The surface that the binder covered was a patchwork of loops, strands and helices, with charged side chains set among hydrophobic ones. It belonged to a DUF1254 domain-containing protein from Gammaproteobacteria.

Target sequence: MAQITDKMAQDAYIYGYSMDEAYKFFYETAVKTDTPLNRFQNIRHLADDTYTDHPTINNDTLHLQGWLDLSAEPVIISVPDMDKGRYWILHTMDMGHYTTSMIGSRTHGTKGGHFMFASRSWKGETPASVTEVIRVDSDILKVMGRIMATSKDDEKVALGYMDDWNVRTLSAYLGQPGPKATEHQWPDPASTNWLQRVNFVLCQGDMGTADKHWLAQYKETGLAPCNTKLSAAQMAAAKQGEKQGLAYLNALLPKMTSSEGLLGTRAELQNQKRDLFAEGTLIGQWGLPPEESVTLR

Starting minibinder, 81 residues: METPEQYLNRLVSEGMDPKEAALRYAEIFEKAGNKLGAAVMRILAEKEFKDPYDRQEALDFMQDMVKFYFFRDKERLPEYA

Co-folded model of the target and the binder:
Amino acid sequence: MAQITDKMAQDAYIYGYSMDEAYKFFYETAVKTDTPLNRFQNIRHLADDTYTDHPTINNDTLHLQGWLDLSAEPVIISVPDMDKGRYWILHTMDMGHYTTSMIGSRTHGTKGGHFMFASRSWKGETPASVTEVIRVDSDILKVMGRIMATSKDDEKVALGYMDDWNVRTLSAYLGQPGPKATEHQWPDPASTNWLQRVNFVLCQGDMGTADKHWLAQYKETGLAPCNTKLSAAQMAAAKQGEKQGLAYLNALLPKMTSSEGLLGTRAELQNQKRDLFAEGTLIGQWGLPPEESVTLR
Amino acid sequence: METPEQYLNRLVSEGMDPKEAALRYAEIFEKAGNKLGAAVMRILAEKEFKDPYDRQEALDFMQDMVKFYFFRDKERLPEYA
């Protein structure tokens, strides 16, 4: 019988922390609300005294948000040509909470385009009309789009642009029949633990393959893509690892005096000292490469 | 009674610098017991914003972080007026 040490259980939890947080956020905002995937939920007004869904520190953009499911086929987000100088952005994050793209007026101007998001393992031809292909390691992807509106009069123009943003599966984009959407069995946080949910997240796409050598260090814990058969020892270790891992992460918070954990990809952070990796996984969604990190410099 | 979002929108509309608004988010997260949200907001509030594109992207990035942390703990956030 393989031994599960306290350190192994703790490290497995720290590895899975950001994935579990991303999953719980997805579950709460899409699954519980019965929100359609591969579709924007548009917020058709600037934030003002009637906007109460969540705190915000800016009120000059219209918001388009949603979740993509790339498991059946790629998904294309189409952005129209917009007037010169129009700020827009599409910020996307994988289920490890790492930013996978920040494309917009800074990178592409106001010409818009057709941006195809595909699982890394997807095997198919890219249409010639696609502006850029973004390969990602998770099949579930958070998308957040924004279009600047500088006044109530300009808001009318921006709403027109918003109405021309769209999300289509690759088959719909081509006007062809396509596969049926995947019927997922979403783990309910009320009846599952972090390890069961993280194993599910690793199962949804290519994150398990990308992290294969990292995951091998913790295989005795039961941490593995698609693993739904956990022993009593593995379940007990998951509970202890969560307790010890949270204590470690909470002890780390007052020591966080820089944004270094927000720099770099998941792979770069995994090659760093343990505390820097823990900072990156604790923060989540901000592990940009240094050259792509606009908030850290 | 004013929600946390209405409170912060009012402060910004009254001319509060967005970095100072981020420090107010840090206070909100601290009172709610969300130490991670508080720490991250304080780190981001200390960052220098450069030109309009970099600054707007930084604010949008910060707001996406706030959506994540606030949504998790929204039932615990105190009301502000």

Nothing here rests on a binding measurement, since every structure and outcome was computed.

The binder's fourth helix made most of the initial contacts, with Asp60 and Asp64 forming salt bridges to target Arg146. Each variant was made from the best design so far, called the template.

## Variant 1

R72N, in helix 4, left the modelled interface about as good as before. Binder Arg72 had paired with target Glu21 while sitting near the target's positive Lys24. Asparagine hydrogen-bonded to Glu21 instead, so losing both an attraction and a repulsion may have evened out. The edit was not kept.

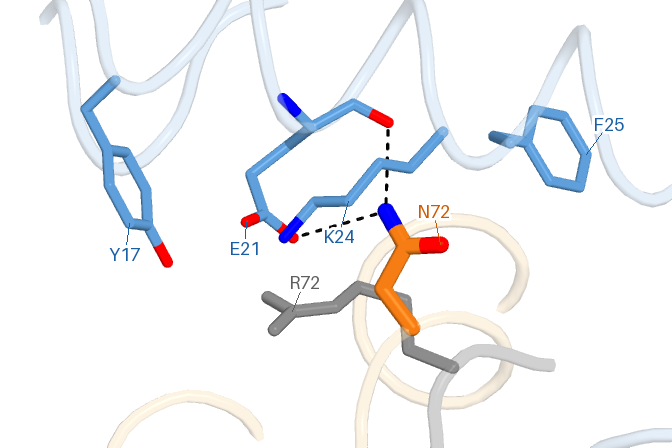
R72N, with the old side chain gray, the new one orange, and target Tyr17, Glu21, Lys24 and Phe25 blue. Here and below, any dashes link polar atoms that lie close in one sampled model; the text goes by what most predictions agree on, which may be fewer bonds.

## Variant 2

Y25F, L36I and Q63S, in helices 2, 3 and 4, also made little predicted difference and were dropped. Without its hydroxyl, binder residue 25 let go of the target's Pro55–Ile57 loop. The short Ser63 only grazed target His63 and Arg146, while Ile36 kept leucine's partners. In the shifted pose, new salt bridges from binder Asp51 and Asp54 to target Arg106 may have compensated.

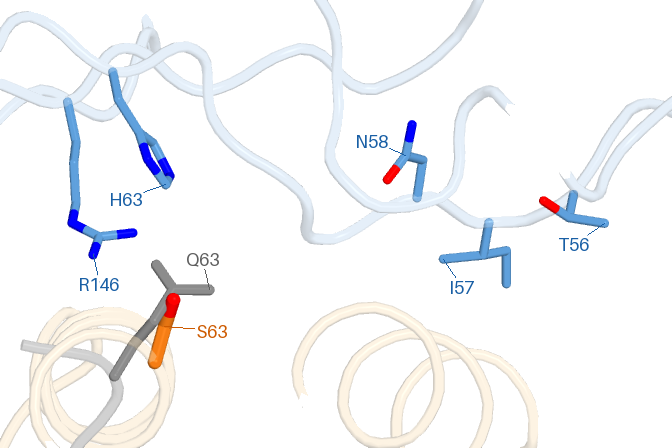
Q63S beside target Thr56, His63 and Arg146.

## Variant 3

D60Q and F70L, both in helix 4, gave a poorer predicted binder. The template's Asp60 had bonded to target Asn58, Tyr87 and Arg146, and its Phe70 had rested on target His54 and Pro55. The variant could not be placed reliably, so the lost charge and the lost ring both remained suspects.

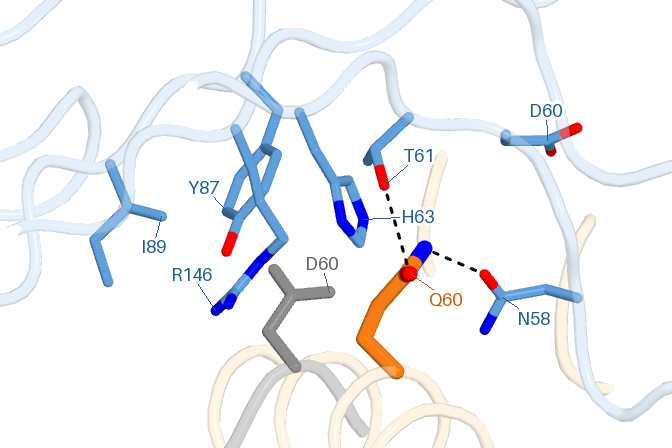
D60Q among target Asn58, Tyr87 and Arg146.

## Variant 4

With Q56E, Q63T and D64E in helix 4, the modelled interface deteriorated sharply. No trustworthy pose emerged, but the old contacts offered clues. Binder Gln56 had hydrogen-bonded to target Asp60, which might repel a glutamate, and the other edits altered the reach of two partners of target Arg146.

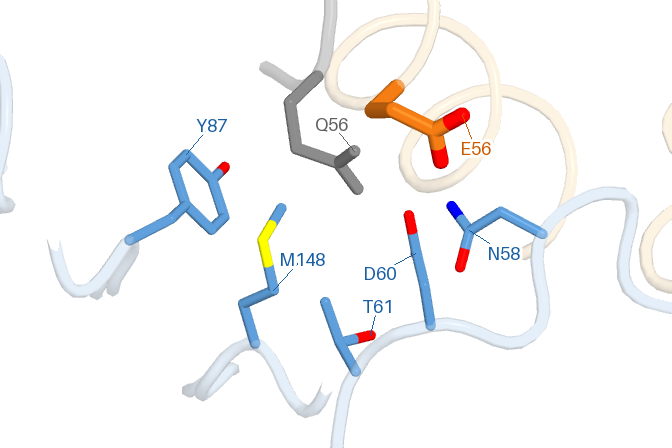
Q56E, laid onto the template's pose, near target Asp60, Tyr87 and Met148.

## Variant 5

I43L, in helix 3, produced a better predicted binder, which became the template. Isoleucine had lain against target Met256 and Ser259, whereas leucine met Ser258. The pose shifted, bringing binder Pro4 to target Gly85 and Arg86, and binder Tyr7 to target Met148. Moving a side-chain branch apparently let the whole binder settle differently.

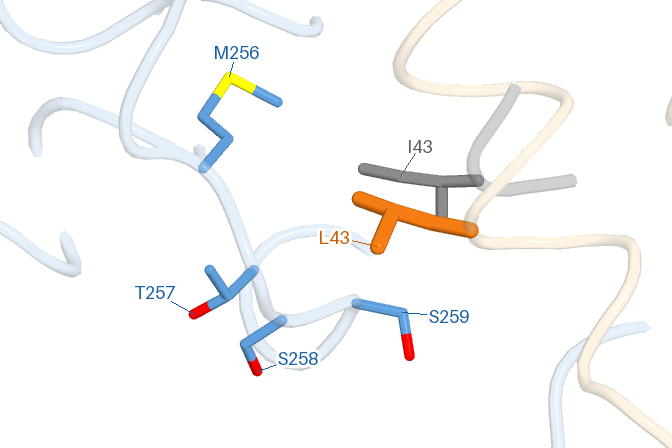
I43L beside target Met256 through Ser259.

## Variant 6

The modelled interface deteriorated with S13R, in helix 1. Serine had no lasting partner, while arginine reached target Asp48. The binder also moved and lost the contacts of its Pro4 and Tyr7, which perhaps outweighed the gain.

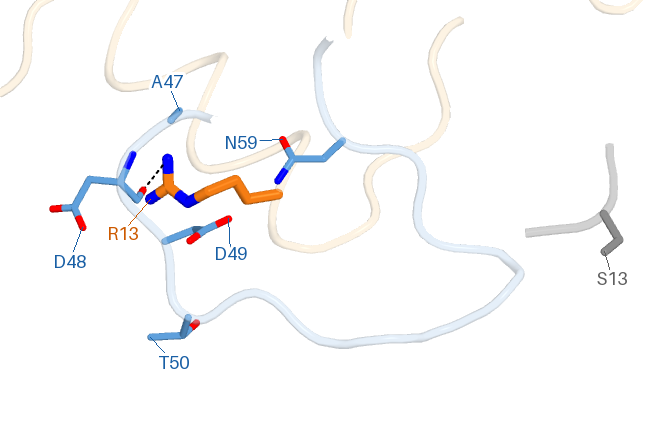
S13R near target Ala47, Asp48 and Asp49, with the old binder laid onto the new pose.

## Variant 7

L77E, in a binder loop, left the prediction essentially unchanged and was not adopted. Leucine had merely brushed target Asn250, and glutamate found no consistent partner, suggesting that little was at stake there.

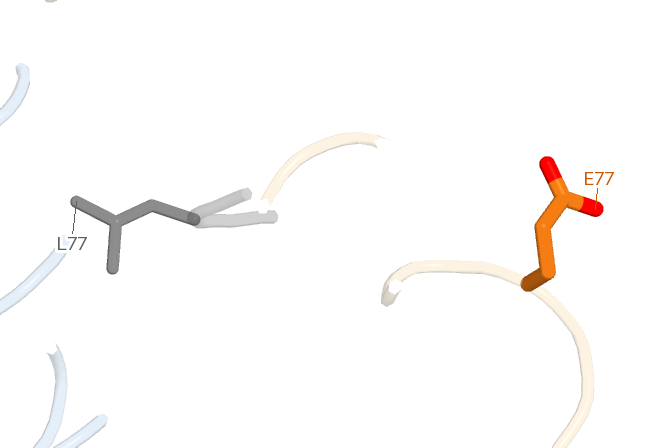
L77E, with the old binder laid onto the new pose and no target residue near enough to draw.

## Variant 8

When S13W in helix 1 joined Q63E and V66I in helix 4, the modelled interface improved. Binder Trp13 lay along target Ala47, Asp48 and Asp49. Glu63 turned glutamine's hydrogen bond with target Arg146 into a salt bridge, and Ile66 reached target Ile57 as well as Pro55.

The pose shifted, and binder Asn9 bonded to the backbone of target Tyr51 and His54. The contacts of binder Pro4 and Tyr7 vanished again, so they were evidently dispensable. No edit could claim the credit alone, and all three entered the template.

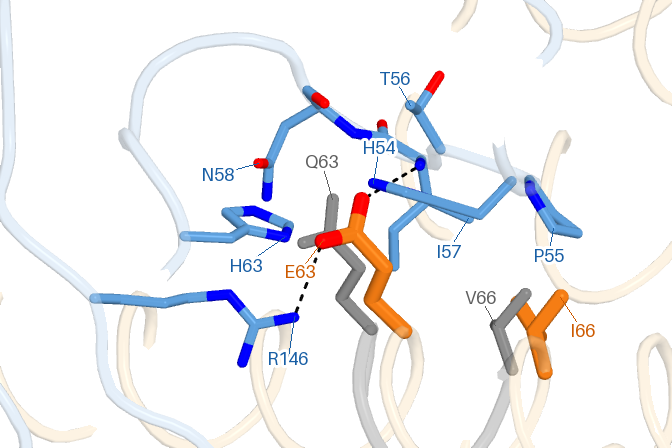
Q63E and V66I with target Pro55, Ile57, His63 and Arg146.

## Variant 9

A21S in helix 2, with E63L and R72Y in helix 4, made a far poorer predicted binder. Its placement was too uncertain to read. Binder Ala21 had touched target Ile57, while Glu63 and Arg72 had paired with target Arg146 and Glu21. Removing both salt bridges plausibly hurt, especially as leucine offered no polar substitute.

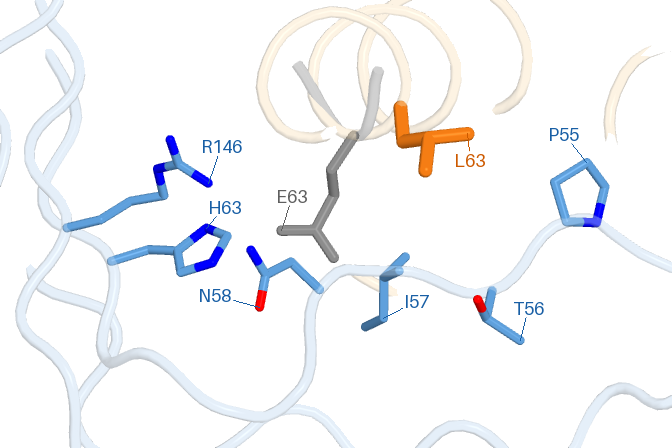
E63L near target Ile57, His63 and Arg146.

## Variant 10

E5L and Y25Q, in helices 1 and 2, caused the modelled interface to deteriorate greatly. Binder residue 5 moved from target Thr52 to Thr56, and residue 25 lost its hold on target Pro55. The altered pose also broke the bonds from binder Asn9 to target Tyr51 and His54, a possible part of the cost.

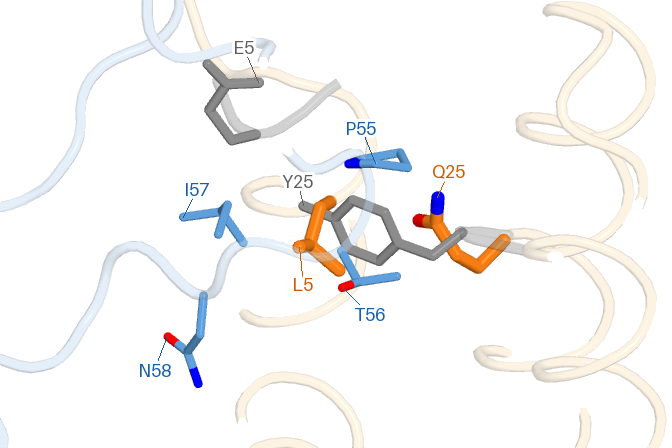
E5L and Y25Q near target Pro55 through Asn58, with the old binder laid onto the new pose.

## Variant 11

K47R, in the loop after helix 3, and F71V, in helix 4, yielded a better predicted binder. Arginine kept lysine's hydrogen bond to target Ser259, added one to its backbone and paired with target Glu260, as did binder Lys50. Valine stayed against target Phe25 and Thr29, exchanging His54 for Glu28. The richer polar network offered a plausible explanation, though neither edit was tested alone. Both were carried forward.

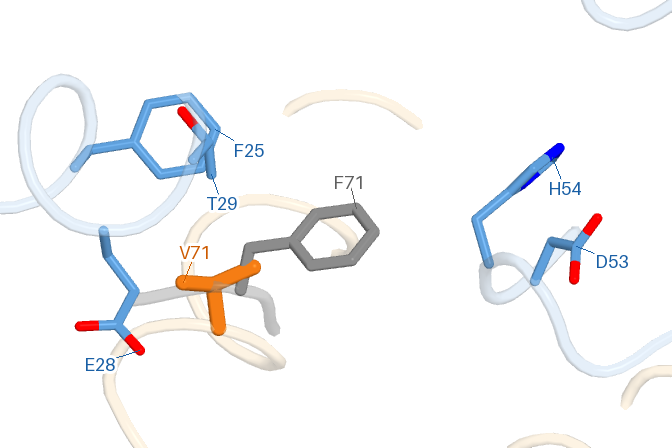
F71V with target Phe25, Glu28, Thr29 and His54.

## Variant 12

N9D and W13S in helix 1, plus Y25F in helix 2, left a much poorer predicted binder. The template's Asn9 had bonded to the backbone of target Tyr51, His54 and Thr56. Aspartate, which cannot donate such bonds, ended up near the like charge of target Asp60. Binder Ser13 gave up tryptophan's packing, and Phe25 disengaged. Since Y25F had been tolerated in an earlier combination, the helix 1 edits seemed likelier causes.

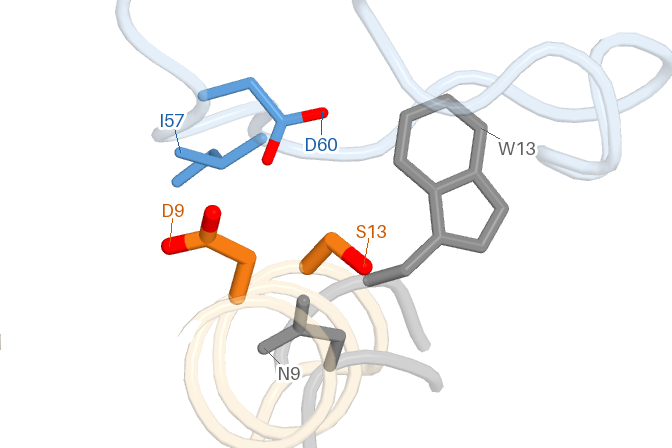
N9D and W13S near target Ile57 and Asp60, with the old binder laid onto the new pose.

## Variant 13

With N9R alone, the modelled interface deteriorated severely. Arginine found a salt bridge to target Asp60 and hydrogen bonds to Thr61 and His63, but the binder shifted and asparagine's backbone bonds were gone. This helix 1 position apparently needed a compact amide more than a long, charged side chain.

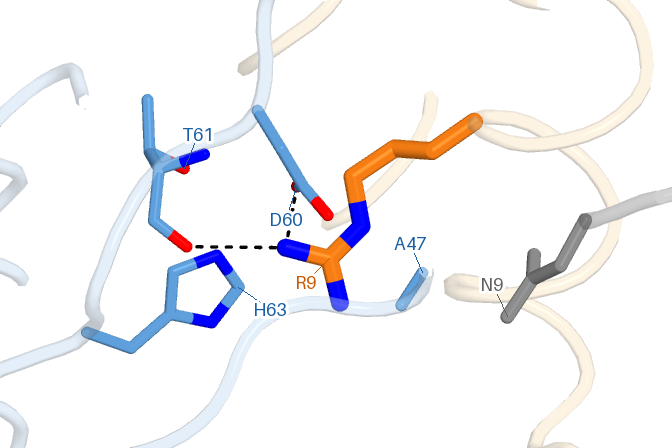
N9R near target Asp60, Thr61 and His63, with the old binder laid onto the new pose.

## Variant 14

M65V, in helix 4, made neither a better nor a poorer predicted binder, and the template stood. Methionine had skimmed target Ile283 and Gly284, whereas valine nestled against Trp286. Binder Arg47 lost a hydrogen bond to target Ser259, possibly cancelling the gain.

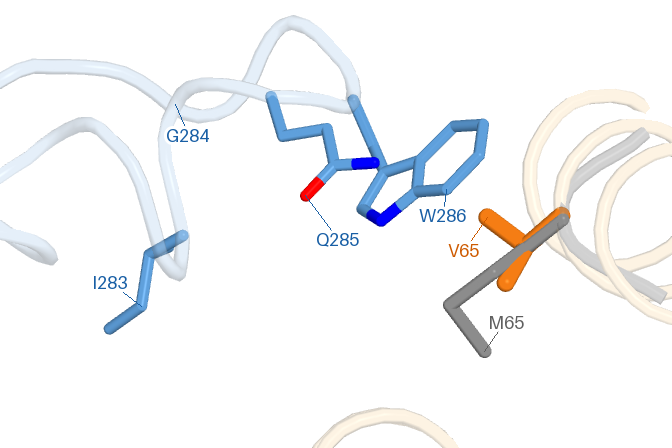
M65V beside target Ile283 through Trp286.

## What the target favored

The best design was variant 11, a far better predicted binder than the start, with a confidently modelled interface. It carried S13W, I43L, K47R, Q63E, V66I and F71V.

Final sequence: METPEQYLNRLVWEGMDPKEAALRYAEIFEKAGNKLGAAVMRLLAEREFKDPYDRQEALDFMEDMIKFYFVRDKERLPEYA

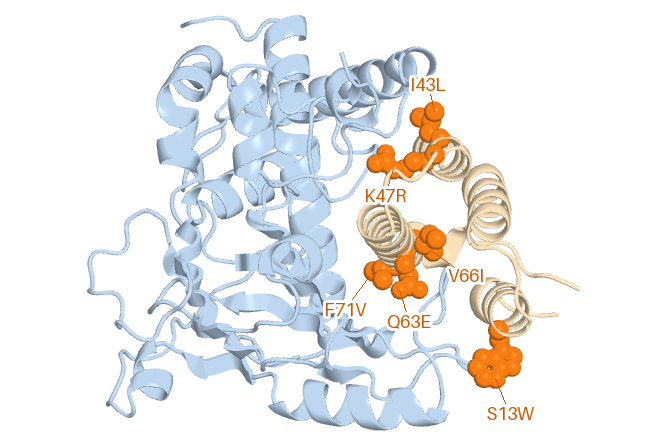
The final complex, with the target pale blue, the binder pale orange and side chains that differ from the start as orange spheres.

The predictions favored acidic side chains at binder positions 60, 63 and 64, gathered around target Arg146. Along the target's Ala47–Ile57 stretch, they favored a binder with asparagine at 9 for backbone hydrogen bonds, and tryptophan at 13, tyrosine at 25 and isoleucine at 66 for packing. Binder Leu43 and Arg47 suited the target's Met256–Glu260 loop, while hydrophobic residues at binder positions 68 and 71 covered target Phe25. Of the retained edits, only I43L showed its predicted benefit alone.

The predictions disfavored arginine at binder positions 9 and 13, along with combinations that removed an acid facing target Arg146 or loosened the hold on the loop around target Pro55. Even a new salt bridge was a poor trade when it came at the expense of the hydrogen bonds to that loop's backbone.